Shaping a minibinder for a cytochrome c domain

How does a helical binder grip a surface made largely of loops? This site on a cytochrome c domain-containing protein mixes nonpolar side chains with polar backbone groups, and covering it means displacing water from both.

The target sequence: MTKWLLAAGVMMPLYSAQATQDPEAVYNRVCGACHSGQLPMAPKKGDQEAWTPRLAKGMETLVQHVTQGFKAMPPRGLCMDCSAEDYQAIILWMSE

The starting minibinder, 83 residues long: ESFVAAFRRRLARIARELSADEMLEVLRVLGEELREQARALREELRSGRLSGAAAARRRRQLETMEEILRDIARAYRRVRAAQ

Every structure and outcome here comes from a prediction, and none from a binding experiment. All mutations are in the binder, and each mutant is built from and compared with the best design so far.

1. Problem: What happens on changing phenylalanine 3 to isoleucine and isoleucine 14 to valine, both in helix 1? Solution: The mutant ranks lower. The original side chains touch target Pro75, Arg76 and Met80, and target Lys71, respectively. With both shrunk, the binder cannot be placed reliably, so the start stays.

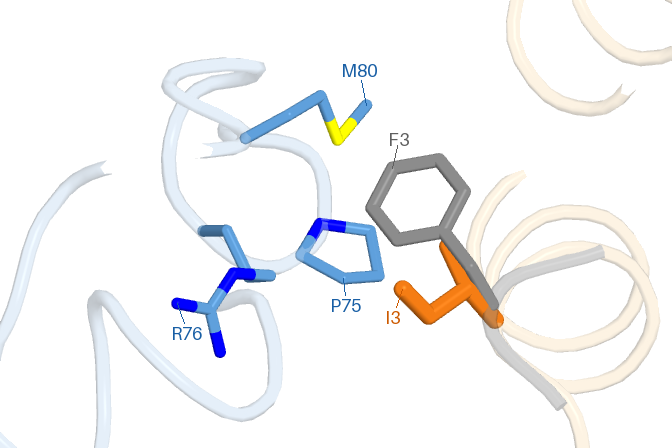
Phenylalanine 3 (old, gray) to isoleucine (new, orange), with target Pro75, Arg76 and Met80 in blue. Dashes in these pictures mark polar contacts in a single prediction; the discussion ignores those that don't recur across predictions.

2. Problem: What about glutamate 22 to valine, in helix 2? Solution: Predicted affinity falls. Binder Glu22 rests against target Met41, which a short, branched valine may fail to reach, though the mutant's placement is too uncertain to tell.

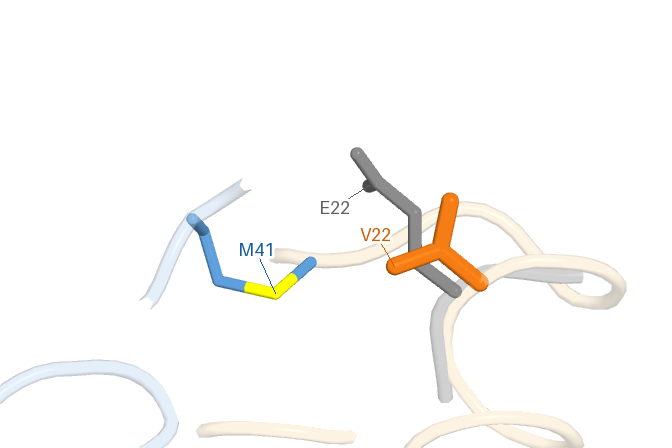
Glutamate 22 to valine, beside target Met41.

3. Problem: How does phenylalanine 3 to tyrosine fare? Solution: Computed binding goes up sharply, and the mutation is kept. The ring still lies against target Pro75, Arg76 and Met80, and now hydrogen-bonds to the Pro75 backbone. Since only a hydroxyl is added, that bond probably explains the gain.

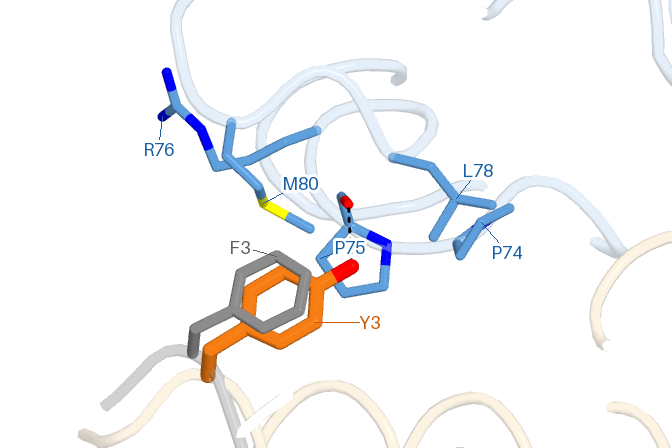
Phenylalanine 3 to tyrosine, with target Pro75, Arg76 and Met80.

4. Problem: What follows from arginine 10 to tryptophan, in helix 1? Solution: The rank hardly moves, so arginine stays. Tryptophan trades a backbone hydrogen bond at target Gly69 for bonds at Lys71 and Met73, and spreads along that loop. Binder Ile14 and Val26 lose touch with target Ala72, perhaps offsetting the new contacts.

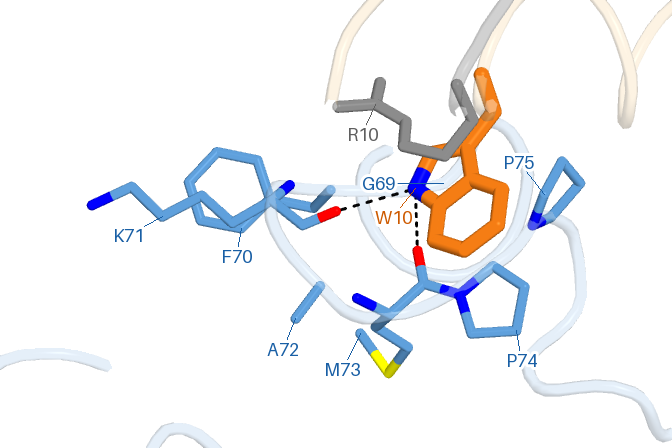
Arginine 10 to tryptophan, along target Gly69 through Pro75.

5. Problem: What if we change isoleucine 14 to histidine, glutamate 33 to threonine and glutamine 37 to threonine? Solution: The calculation strongly disfavors the trio. Histidine adds backbone hydrogen bonds to target Lys71 and Ala72, and binder Thr33 keeps its predecessor's contacts. In helix 2, however, Thr37 loses glutamine's bond to the target Leu78 backbone, a plausible cause that is not isolated here.

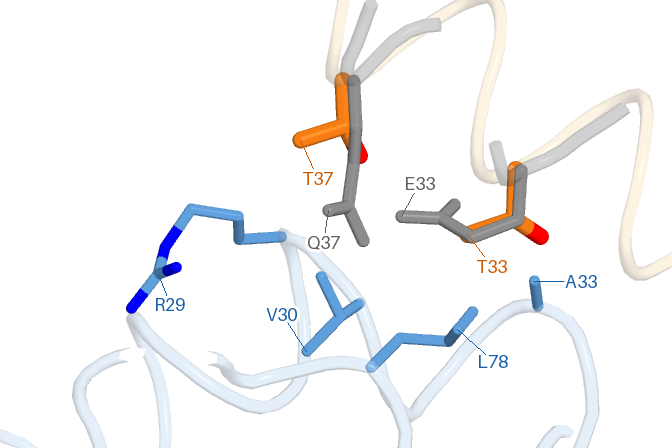
Glutamate 33 and glutamine 37 to threonine, near target Val30 and Leu78.

6. Problem: How do valine 26 to tyrosine and arginine 28 to glutamate affect helix 2? Solution: Predicted affinity drops steeply. Tyrosine bonds to the target Ala72 backbone but gives up valine's nonpolar contacts with Leu39 and Met41, possibly a poor trade. Binder position 28 has no lasting target contact either way, though its charge reversal could matter.

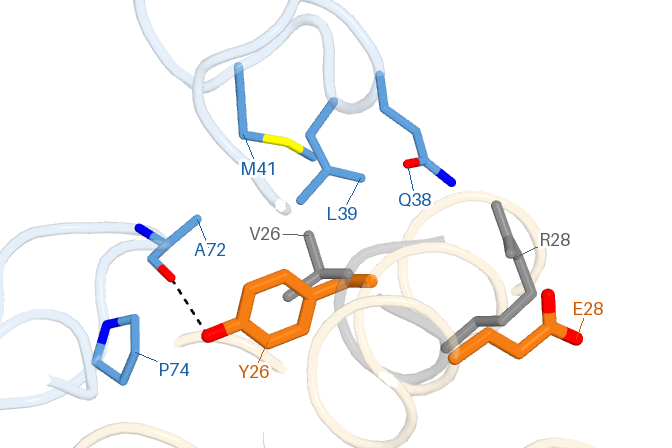
Valine 26 to tyrosine and arginine 28 to glutamate, with target Leu39, Met41 and Ala72.

7. Problem: What comes of phenylalanine 7 to histidine, arginine 10 to phenylalanine and glutamate 22 to glycine? Solution: This mutant ranks far lower. Histidine only grazes target Pro74, where the old ring sat. Binder Phe10 loses the bond to target Gly69, while glycine lets go of target Met41 and may loosen its helix. Any of these could contribute.

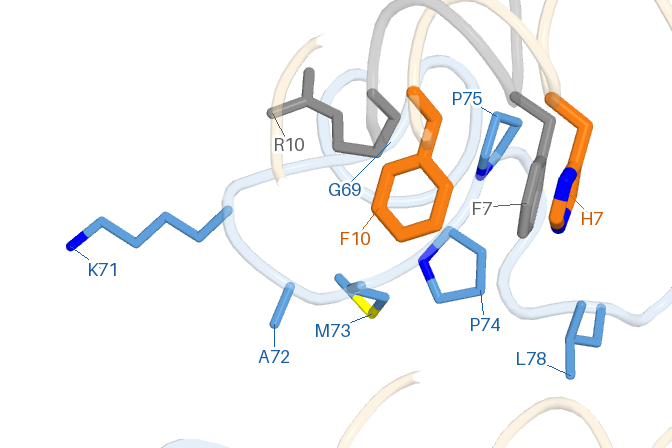
Arginine 10 to phenylalanine and phenylalanine 7 to histidine, near target Pro74 and Pro75.

8. Problem: And tyrosine 3 to phenylalanine, with valine 26 to phenylalanine and leucine 34 to isoleucine? Solution: Computed binding goes far down, and no dependable arrangement emerges. Removing the hydroxyl that bonds to target Pro75 probably hurts, while the other mutations may disturb packing at target Met41 and Leu78.

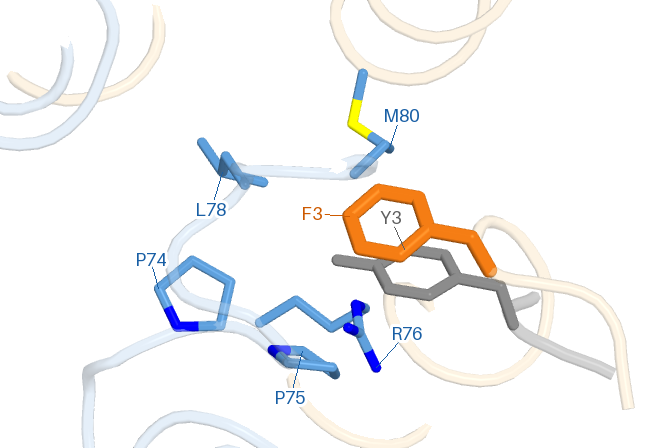
Tyrosine 3 to phenylalanine, with target Pro75, Arg76 and Met80.

9. Problem: What does glutamine 37 to tryptophan do? Solution: It is predicted to diminish binding greatly, leaving the binder's position uncertain. Glutamine's slender amide reaches the target Leu78 backbone. Tryptophan may be too bulky for that job, much as threonine may be too short.

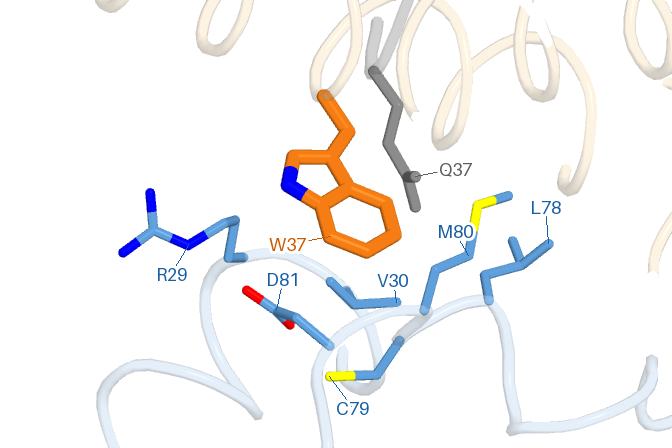
Glutamine 37 to tryptophan, near target Arg29, Val30 and Leu78.

10. Problem: Where do glutamate 25 to leucine and leucine 30 to tryptophan lead? Solution: Predicted affinity rises, and both helix 2 mutations carry forward. Tryptophan keeps the contact with target Pro74 and adds a hydrogen bond to the Ala72 backbone. Binder Leu25 offers target Leu39 a nonpolar neighbor in place of a charged one. Either could account for the gain.

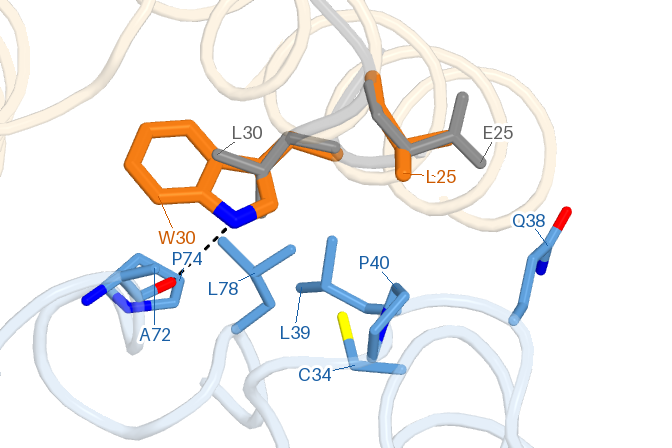
Leucine 30 to tryptophan and glutamate 25 to leucine, with target Leu39, Ala72 and Pro74.

11. Problem: What about arginine 10 to tyrosine, glutamate 33 to serine and leucine 41 to threonine? Solution: The calculation favors this mutant, which becomes the best design so far. Tyrosine lies along the target loop, touching Met73, Pro74 and Pro75 and bonding to the backbone of Lys71 instead of Gly69. Little serine swaps glutamate's packing for a backbone bond to target Val30. Binder position 41 makes no regular target contact before or after. The credit cannot be divided.

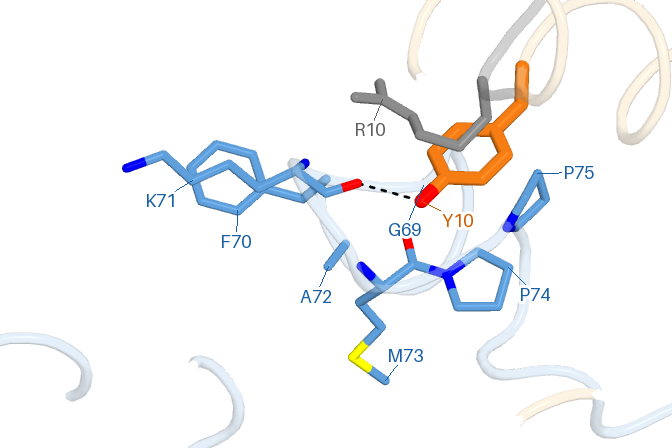
Arginine 10 to tyrosine, along target Gly69 through Pro75.

12. Problem: How does phenylalanine 7 to isoleucine compare? Solution: Computed binding is about level, and phenylalanine stays. Isoleucine merely brushes target Pro74, Pro75 and Leu78, so the ring's closer contact with Pro74 seems dispensable.

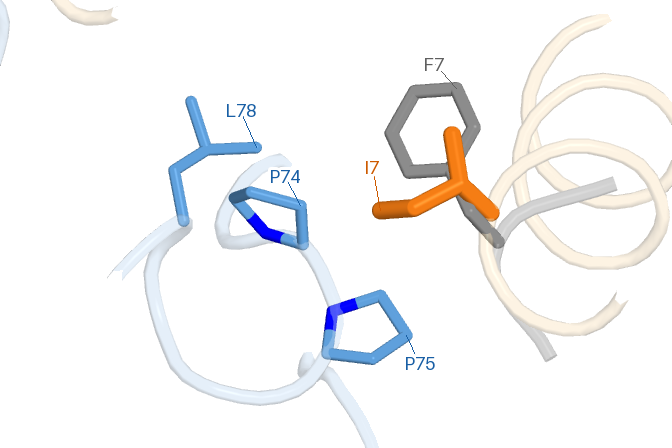
Phenylalanine 7 to isoleucine, by target Pro74, Pro75 and Leu78.

13. Problem: And phenylalanine 7 to serine? Solution: Predicted affinity plunges. Serine leaves target Pro74 and scarcely reaches Pro75. Isoleucine also makes little contact, so contacts alone do not explain this. Nonpolar bulk may be needed here, perhaps to support the binder's own fold.

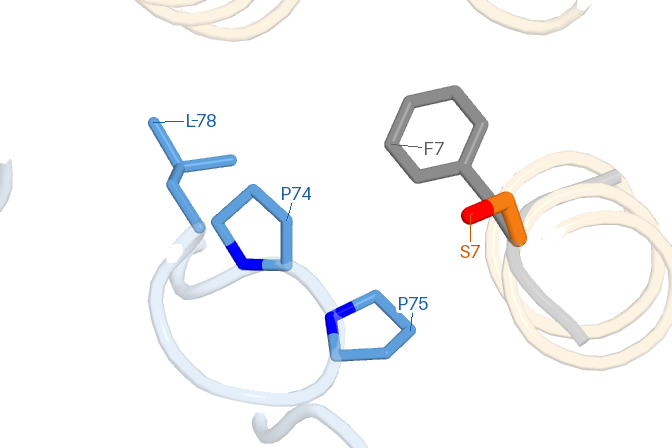
Phenylalanine 7 to serine, by target Pro74, Pro75 and Leu78.

14. Problem: What is the effect of tryptophan 30 to tyrosine? Solution: The mutant ranks about the same, and tryptophan remains. Both rings touch target Pro74 and Leu78 and bond to the Ala72 backbone, suggesting that either aromatic hydrogen-bond donor can serve.

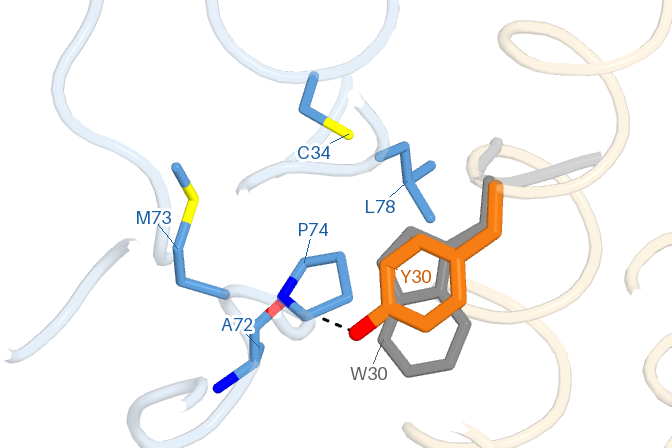
Tryptophan 30 to tyrosine, with target Ala72, Pro74 and Leu78.

15. Problem: What results from serine 33 to aspartate with leucine 34 to threonine? Solution: Predicted affinity holds roughly steady, and neither is kept. Aspartate exchanges the bond to target Val30 for contact with Ala33 and Leu78, while threonine largely withdraws from that same Leu78. Binder Trp30 loses its backbone bond, but a new one from binder Gln61 to target Met80 may compensate.

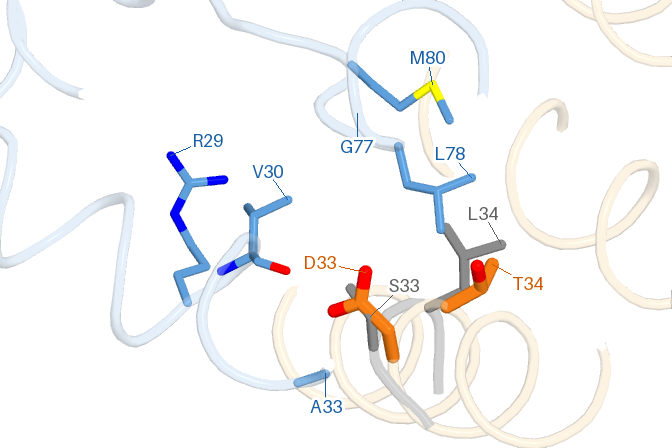
Serine 33 to aspartate and leucine 34 to threonine, near target Val30, Ala33 and Leu78.

16. Problem: How do isoleucine 14 to glutamine, valine 29 to tyrosine and leucine 34 to valine fare? Solution: The calculation shows no clear preference, so the best design so far stands. Glutamine loosens contact with target Lys71, tyrosine leaves target Ala33 and Cys34 for Gln38 while retaining Leu39, and binder Val34 still meets target Leu78. A new backbone bond from binder Gln37 to target Met80 may balance the losses.

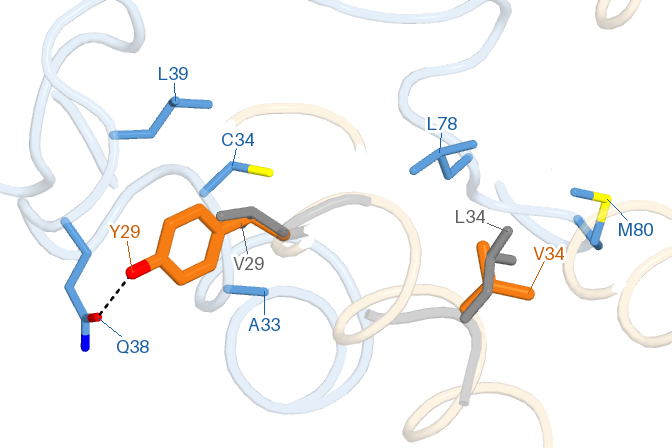
Valine 29 to tyrosine and leucine 34 to valine, with target Gln38, Leu39 and Leu78.

The best design overall is mutant 11, which ranks far above the start and has a confidently predicted interface. It carries the new residues Tyr3, Tyr10, Leu25, Trp30, Ser33 and Thr41.

Its sequence: ESYVAAFRRYLARIARELSADEMLLVLRVWGESLREQARATREELRSGRLSGAAAARRRRQLETMEEILRDIARAYRRVRAAQ

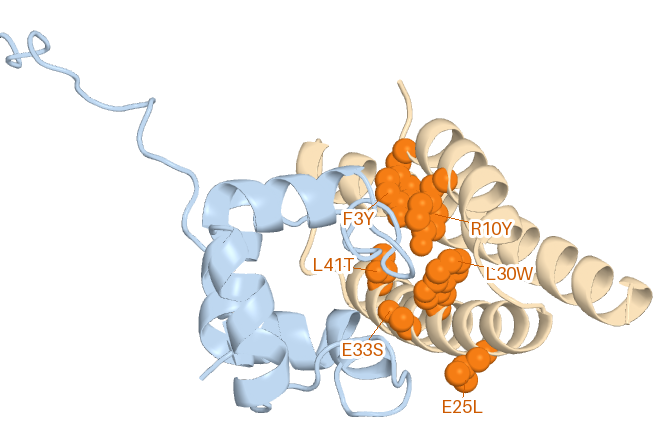
The final complex, with the target pale blue, the binder pale orange and side chains that differ from the start as orange spheres.

What does this target want? The predictions favor aromatic side chains that cover its proline-bearing loop while hydrogen-bonding to the backbone. Binder Tyr3, Tyr10 and Trp30 bond to target Pro75, Lys71 and Ala72, respectively. Only Tyr3 shows a gain in isolation, and tyrosine serves about equally at position 30.

Around these, the calculation favors nonpolar bulk at binder position 7 and a glutamine at 37 that reaches the target Leu78 backbone. The top design also sets aliphatic side chains at 25 and 26 against target Leu39, while binder positions 14, 29, 33 and 34 tolerate some combined changes. The predictions argue against serine at 7, valine at 22 and tryptophan at 37 and, less certainly, against large rings at 26 or threonine at 37. An extra hydrogen bond is no guarantee of better computed binding when existing contacts are lost along with it.